The starting design is an antibody Fv modelled against a tetratricopeptide repeat protein from Streptomyces goshikiensis, possibly just one domain of it. It lies across a largely helical surface, with VH mainly on the C-terminal helix and VL reaching toward the N-terminal ones. All structures and binding outcomes here are predictions from modelled interfaces, not measurements.

Target: WAAQAFTELLTDHQRVLGNNHPDTLNSRGNLATWRGKAGDPAGAAQAFTELLTDAVRVLGAEHPLVEAVHRAAAYWREKAERGS

Starting design: VH: QVQLVQSGAEVKKPGASVKVSCKASGYTFTDYFTNWVRQAPGQGLEWMGLIYPGIGDTNYAQKLQGRVTMTTDTSTSTAYMELRSLRSDDTAVYYCARSEDDDGADYWGQGTLVTVSS VL: DIQMTQSPSSLSASVGDRVTITCKASQNVELLEGWYQQKPGKAPKRLIYSTSKLDSGVPSRFSGSGSGTEFTLTISNLQPEDFATYYCQQPFLFIHTFGQGTKLEIK

The predicted pose of the binder on its target:
């Protein structure tokens, strides 16, 4: 199923490309998305928050991906607080 | 039943602004994104941006940054899209569309034709 | 922004045919890709989401597949109502991108 497939892809990207390669960051975003869609919005919010920290460090605070990750973290946090 | 009903067609001159409305019904407006997508005559679909009414967060297509503003009125479940400094190539049908999470849009408004002519 | 490139731009086929439309993403959008059908004068209609999941009421002759950067829409046993324009779309991180469209015409 989707979460397991993304976990395997992330492990491969980390092994081959390193934790901070743009493709690894993209894989982390996909995994966080599918966590939220699988009914874990709090886990998704946490994953996006951790990704945000690394994306700022690697890409810089003004990079468009950083803004997107920030919005995703806010979205999943709000959804978790609504009690879904 | 989910429904998105848009304001009527508009004719504008270059340099003007247009504001299109989109009234939502049949769902909890603040739980979903409202997207705006336009289609020039004979052309494909172009995503313009979205707004999440729950937080008021917006994200605009890079091409339109600085010219577009998306807002909502949660008391009337209505989304608005304003496009400024209109040009002839902004002539298009403008759609609002609902989406959930990272899924693409599932319900679409009927479209609003905006014609920009000198 | 992620680019979505569709092929072919147009396609002629007969009722009963099987056709395939391909979409390529400029970066990995894993399992989030979707497909839309649009008829003249109408709003688009979502057919497929999450790469391969059929939307409610969509006939099983429509199928989607793909992973990573390459995705396909397959329509088996074409019917007269299937002649339309088709768009792929990705929604990753709340930034949406459509392909340029494929017009499917009756031969």

Numbering is sequential along each chain. VH F33, Y52 and D101 gather around target Y75, while VH D31, E100, D101 and D103 form salt bridges with the target's basic residues. VL L31 and L32 rest on target W34, and VL L93 lies against target F48 and A68. Each candidate is built on the baseline, the best design so far, and compared with it.

## Candidate 1: VH D31Q

Applied to the starting design, VH D31Q is predicted to benefit binding. This CDR-H1 residue trades a salt bridge with target R82 for a hydrogen bond and packing against it. VH Y52 also gains a hydrogen bond to R82, though VH D101 stops packing on target Y75. Glutamine's extra reach may make up for the lost charge. The mutation joins the baseline.

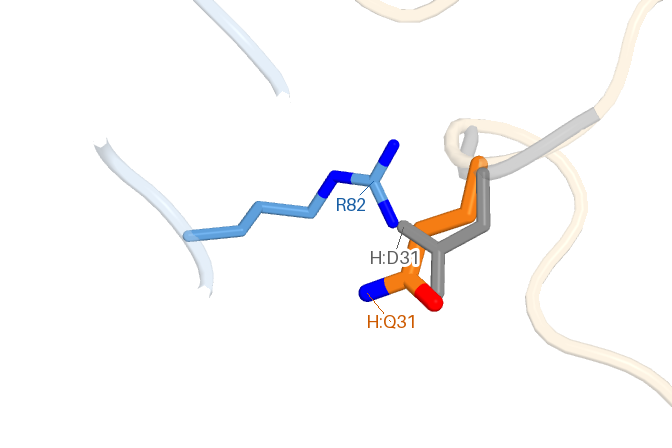
VH D31Q beside target R82, with the old side chain gray, the new one orange and target residues blue. These views use one predicted model apiece and draw its polar contacts as dashes; a bond that most other predictions lack is treated as absent in the text.

## Candidate 2: VH D102M

Were the binder to take on VH D102M, predicted binding would stay about the same. In CDR-H3, methionine keeps aspartate's contact with target T33 and also reaches F48. That extra hydrophobic contact brings no clear return, and the baseline stands.

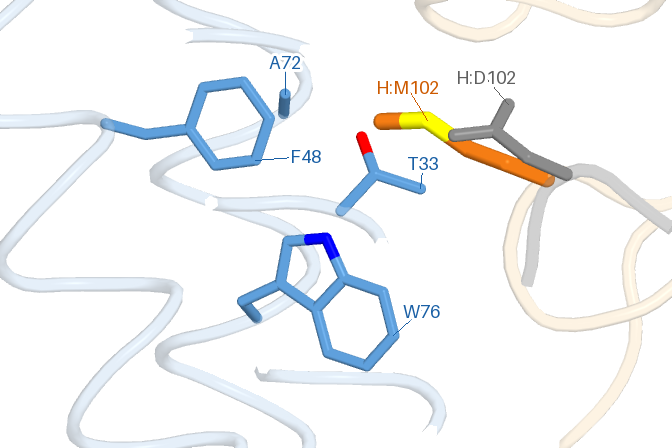
VH D102M with target T33, F48, A72 and W76.

## Candidate 3: VH I55A

With VH I55A, the model falls far below the baseline. The CDR-H2 isoleucine lies against target A74 and E78, whereas alanine only grazes E78, and VH Y52 loses its hydrogen bond to E78. Bulk here probably both covers the helix and steadies the neighbouring tyrosine, so I55 stays.

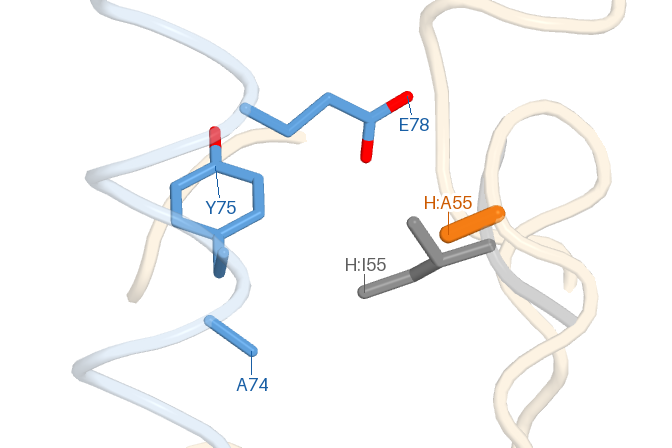
VH I55A with target A74, Y75 and E78.

## Candidate 4: VL S50R

VL S50R is predicted to be roughly neutral and is not kept. Like serine, this CDR-L2 arginine touches target W34, but it puts a positive charge near K37. VH D102 gains a salt bridge to K37 and VH D101 regains packing on Y75, while the VH E100 bridge to K79 and contacts with T33 disappear. The changes seem to cancel.

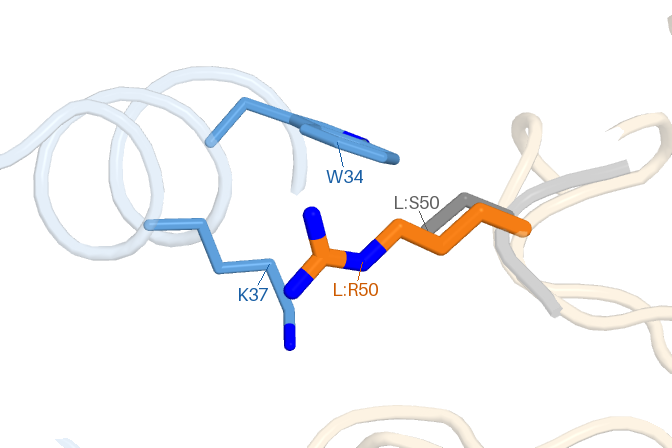
VL S50R with target W34 and K37.

## Candidate 5: VH F33L, N59D and D103K

Making VH F33L, N59D and D103K together would bring a large predicted loss of binding. No reliable pose emerges. In the baseline, F33 sits on target Y75, N59 hydrogen-bonds to R71, and D103 pairs with K37. Lysine facing lysine is an obvious suspect, but no mutation is isolated, and all are dropped.

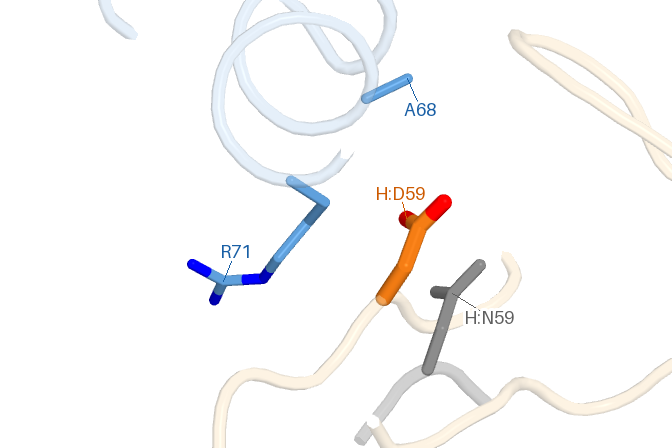
VH N59D with target A68 and R71.

## Candidate 6: VL E30L, L32F and S50T

The candidate with VL E30L, L32F and S50T is predicted to underperform the baseline. In CDR-L1, L30 adds target L9 to the contacts with F6 and N30, and F32 adds F6 and N30 to those with T33, W34 and K37. VL T50 stays on W34. The broader contact doesn't explain the decline, and the set is discarded.

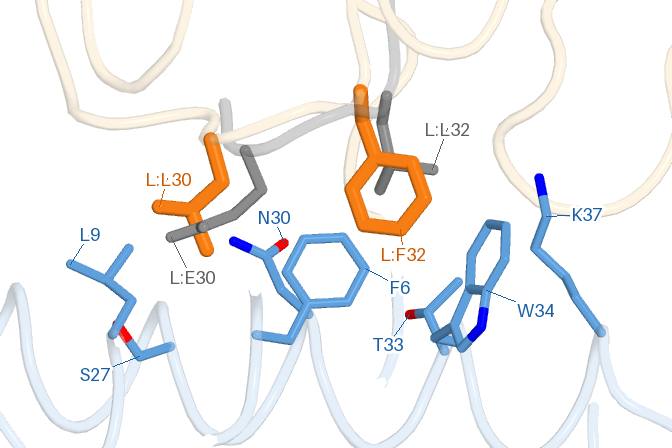
VL L32F and E30L with target F6, L9, N30, T33, W34 and K37.

## Candidate 7: VH Y52I, D57E and E100Y

Together, VH Y52I, D57E and E100Y are predicted to be very detrimental, and the model cannot place the binder with confidence. Baseline Y52 packs on target Y75 and hydrogen-bonds to E78 and R82, D57 touches R71, and E100 pairs with K79. Isoleucine cannot make the tyrosine's side-chain hydrogen bonds, though the other mutations may share the blame. None is kept.

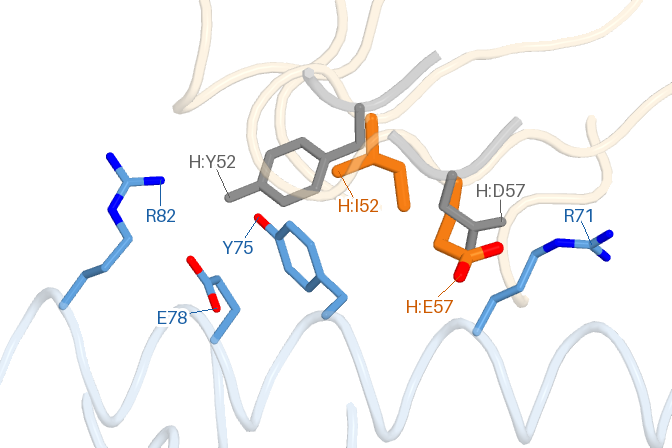
VH Y52I and D57E with target R71, Y75, E78 and R82.

## Candidate 8: VH D57R

With VH D57R, the expected result is weaker binding. The CDR-H2 aspartate lies against target R71, while arginine contacts A74 instead, and VL L31 loses target F6. Repulsion between the arginines is a plausible cause. D57 stays.

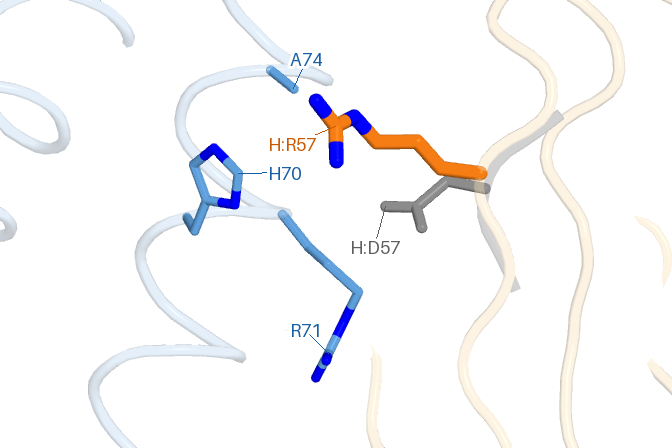
VH D57R with target H70, R71 and A74.

## Candidate 9: VL E30Q

Modelled with VL E30Q, the binder outperforms the baseline. Glutamate packs on target F6 and N30, whereas glutamine only brushes these and W34. VH D101 regains packing on Y75, but VH E100 loses its K79 salt bridge and VL L32 leaves T33. The contacts offer no clear explanation, though a neutral amide may be easier to hold near F6 than a charge. The mutation is carried forward.

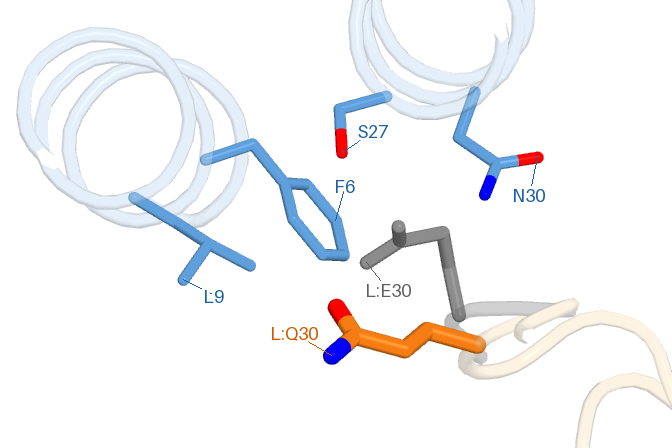
VL E30Q with target F6, L9, S27 and N30.

## Candidate 10: VH G54S

VH G54S is predicted to be about neutral for binding. The CDR-H2 glycine has no stable target contact, while serine touches and hydrogen-bonds to target E78, and VL F92 picks up L65. An exposed hydrogen bond may gain little over bonding to water. The baseline is unchanged.

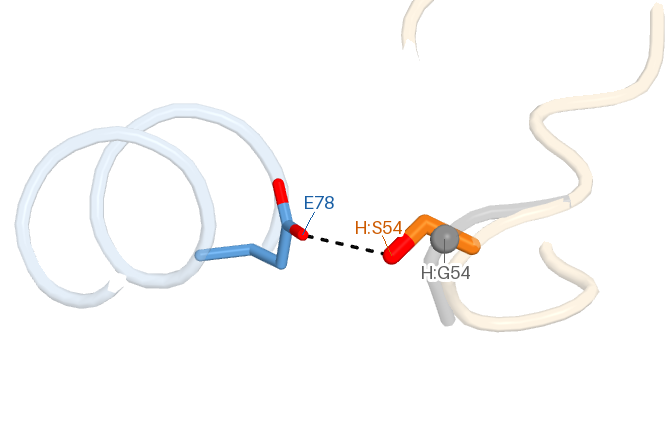
VH G54S beside target E78.

## Candidate 11: VL N28D

Were the binder to take on VL N28D, predicted binding would weaken. Neither the baseline's asparagine nor the aspartate holds a lasting target contact at this CDR-L1 position, so the contacts leave the loss unexplained. N28 stays.

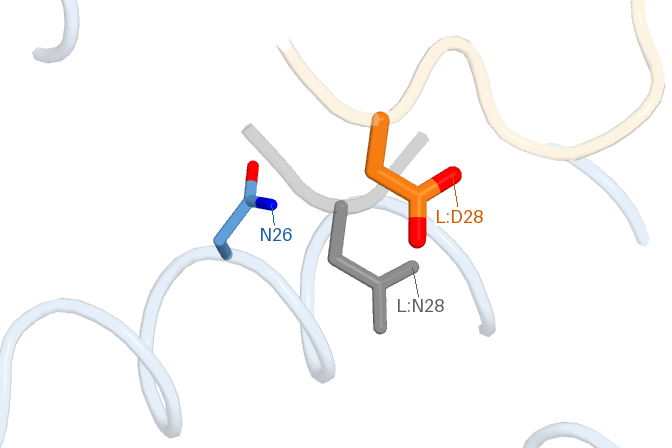
VL N28D near target N26.

## Candidate 12: VH E100D, VL L32Q and VL F92G

Combining VH E100D, VL L32Q and VL F92G puts the model far behind the baseline, without a dependable pose. VH E100 only skims target K79 by now, while VL L32 rests on W34 and VL F92 on N26. Losing those hydrophobic side chains may be the problem, but the effects can't be separated. The set is dropped.

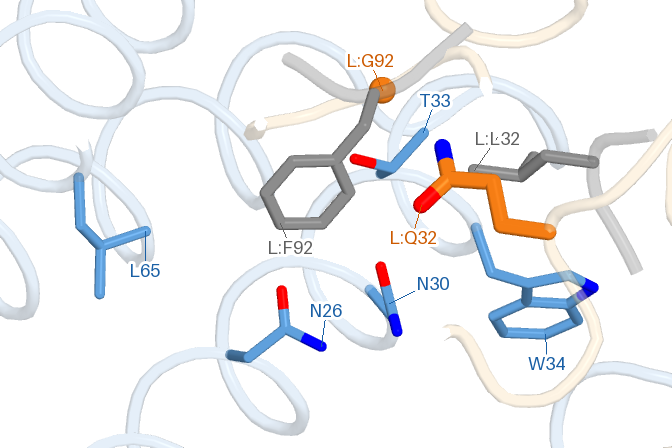
VL L32Q and F92G with target N26, N30, T33, W34 and L65.

## Candidate 13: VL V29T

Applied to the baseline, VL V29T is predicted to make little difference. The CDR-L1 valine has only glancing contact with target N30, while threonine brings a backbone hydrogen bond to it. That appears to be worth little, and V29 remains.

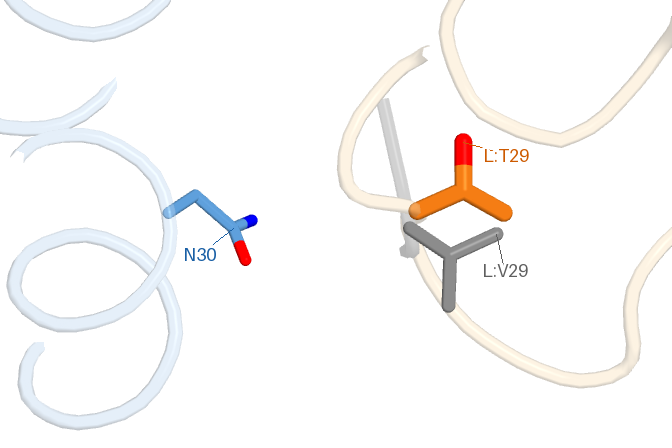
VL V29T beside target N30.

## Candidate 14: VL L93K

Taking on VL L93K would mean a large predicted loss of binding. The CDR-L3 leucine sits against target F48 and A68, and with lysine the model finds no convincing pose. Burying a charge in this nonpolar patch is probably too costly. L93 stays.

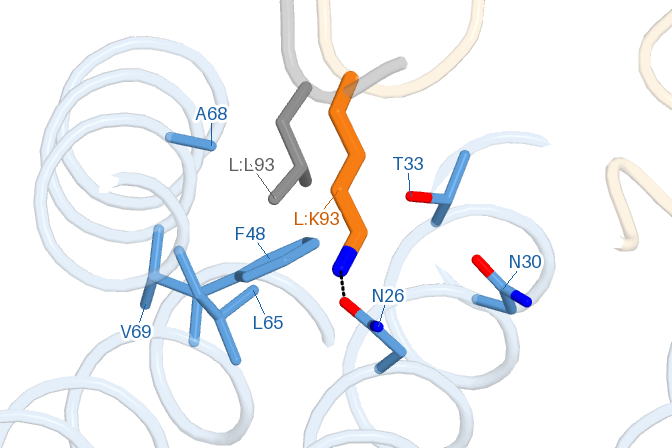
VL L93K with target N26, N30, T33, F48, L65, A68 and V69.

## Candidate 15: VH D101S

With VH D101S, the binder is predicted to trail the baseline. Serine keeps the packing on target Y75 and W76 and the backbone hydrogen bond to Y75, but loses aspartate's other Y75 hydrogen bond and its K79 salt bridge. VH Q31 and Y52 also lose their hydrogen bonds to R82. The carboxylate seems to anchor CDR-H3, and it is retained.

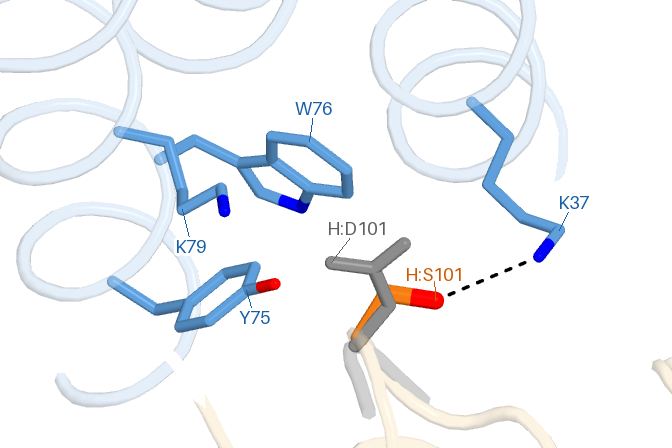
VH D101S with target K37, Y75, W76 and K79.

## Candidate 16: VH G54S, VH I55F and VL H96L

Together, VH G54S, VH I55F and VL H96L are predicted to benefit binding. VH S54 hydrogen-bonds to target E78, and VH F55 covers A74 while giving up isoleucine's E78 contact. VL position 96 has no steady target contact either way.

Elsewhere, VH F33 reaches target R71, VH D101 adds a backbone hydrogen bond to K37, and VL Q30 settles on F6. Hydrogen bonds to R82, and from VH N59 to R71, are lost. G54S alone was about neutral, so the gain probably involves the other mutations or their combination. All three enter the baseline.

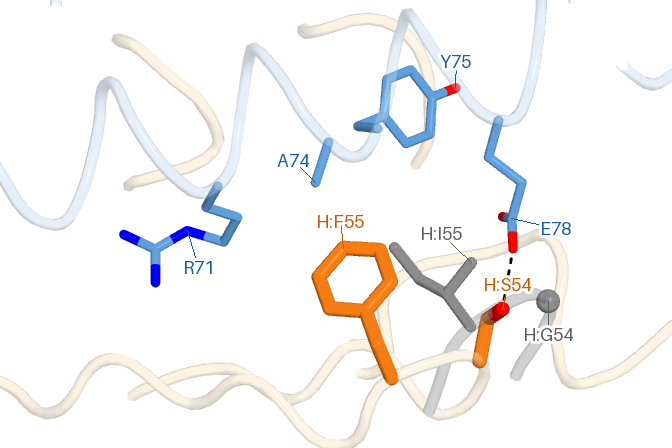
VH I55F and G54S with target R71, A74, Y75 and E78.

## Candidate 17: VH D101F, VL L93W and VL F94L

With VH D101F, VL L93W and VL F94L, the predicted result is a loss of binding. VH F101 spreads over target T33, A72, Y75 and W76 but forfeits the Y75 hydrogen bonds and K79 salt bridge. VL W93 keeps F48 and A68, loses V69, and reaches N26, G29 and L65. VL L94 leaves A72 and Y75 for R71. Losing the carboxylate fits the D101S result, though the cause isn't isolated here. None is kept.

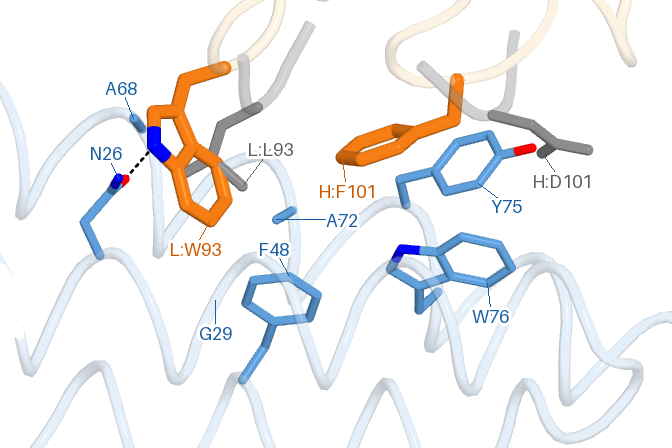
VL L93W and VH D101F with target N26, G29, F48, A68, A72, Y75 and W76.

## Candidate 18: VH F33D

Modelled with VH F33D, the binder does far worse than the baseline. The CDR-H1 phenylalanine packs on target R71 and Y75, whereas aspartate offers only a salt bridge to R71, and VH T58 loses its backbone hydrogen bond there. An ion pair apparently cannot replace the ring's packing, so F33 stays.

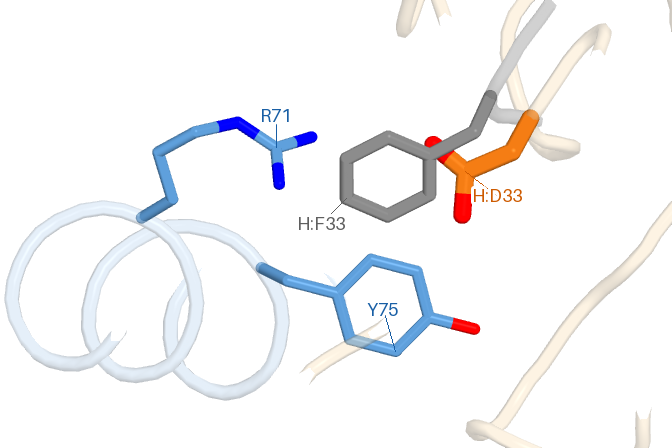
VH F33D with target R71 and Y75.

## The final design

The best design is candidate 16, carrying VH D31Q, G54S and I55F with VL E30Q and H96L. It is predicted to bind far better than the start, with moderate confidence in the modelled interface.

Final design: VH: QVQLVQSGAEVKKPGASVKVSCKASGYTFTQYFTNWVRQAPGQGLEWMGLIYPSFGDTNYAQKLQGRVTMTTDTSTSTAYMELRSLRSDDTAVYYCARSEDDDGADYWGQGTLVTVSS VL: DIQMTQSPSSLSASVGDRVTITCKASQNVQLLEGWYQQKPGKAPKRLIYSTSKLDSGVPSRFSGSGSGTEFTLTISNLQPEDFATYYCQQPFLFILTFGQGTKLEIK

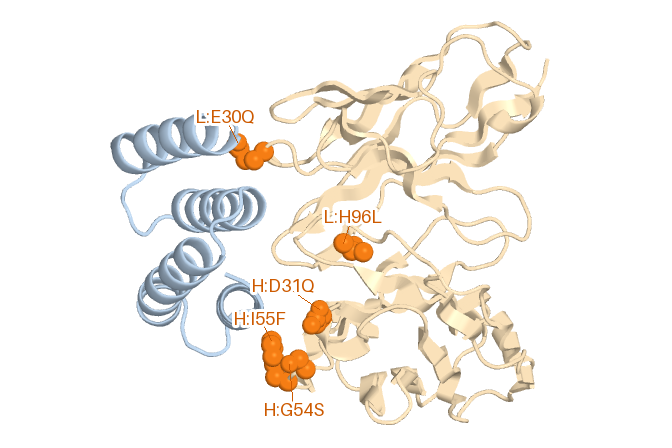
The final complex, with the target pale blue, the binder pale orange and side chains that differ from the start as orange spheres.

## What this target wants

The predictions favor a close fit to the target helix running from R71 to R82. That means an aromatic ring at VH 33 against Y75, a bulky hydrophobe at VH 55 over A74, and aspartate at VH 101 for Y75 and K79. VL 93 suits leucine against target F48 and A68, and glutamine is favored over the starting acids at VH 31 and VL 30. VH Y52 and D103 and VL L32, F92 and F94 also look worth keeping, though they were changed only in combinations.

The models argue against shrinking VH 55, putting charge at VH 33 or VL 93, placing arginine at VH 57 beside target R71, or putting aspartate at VL 28. Extra contacts alone, as at VH 54, VH 102 and VL 29, bring little predicted benefit.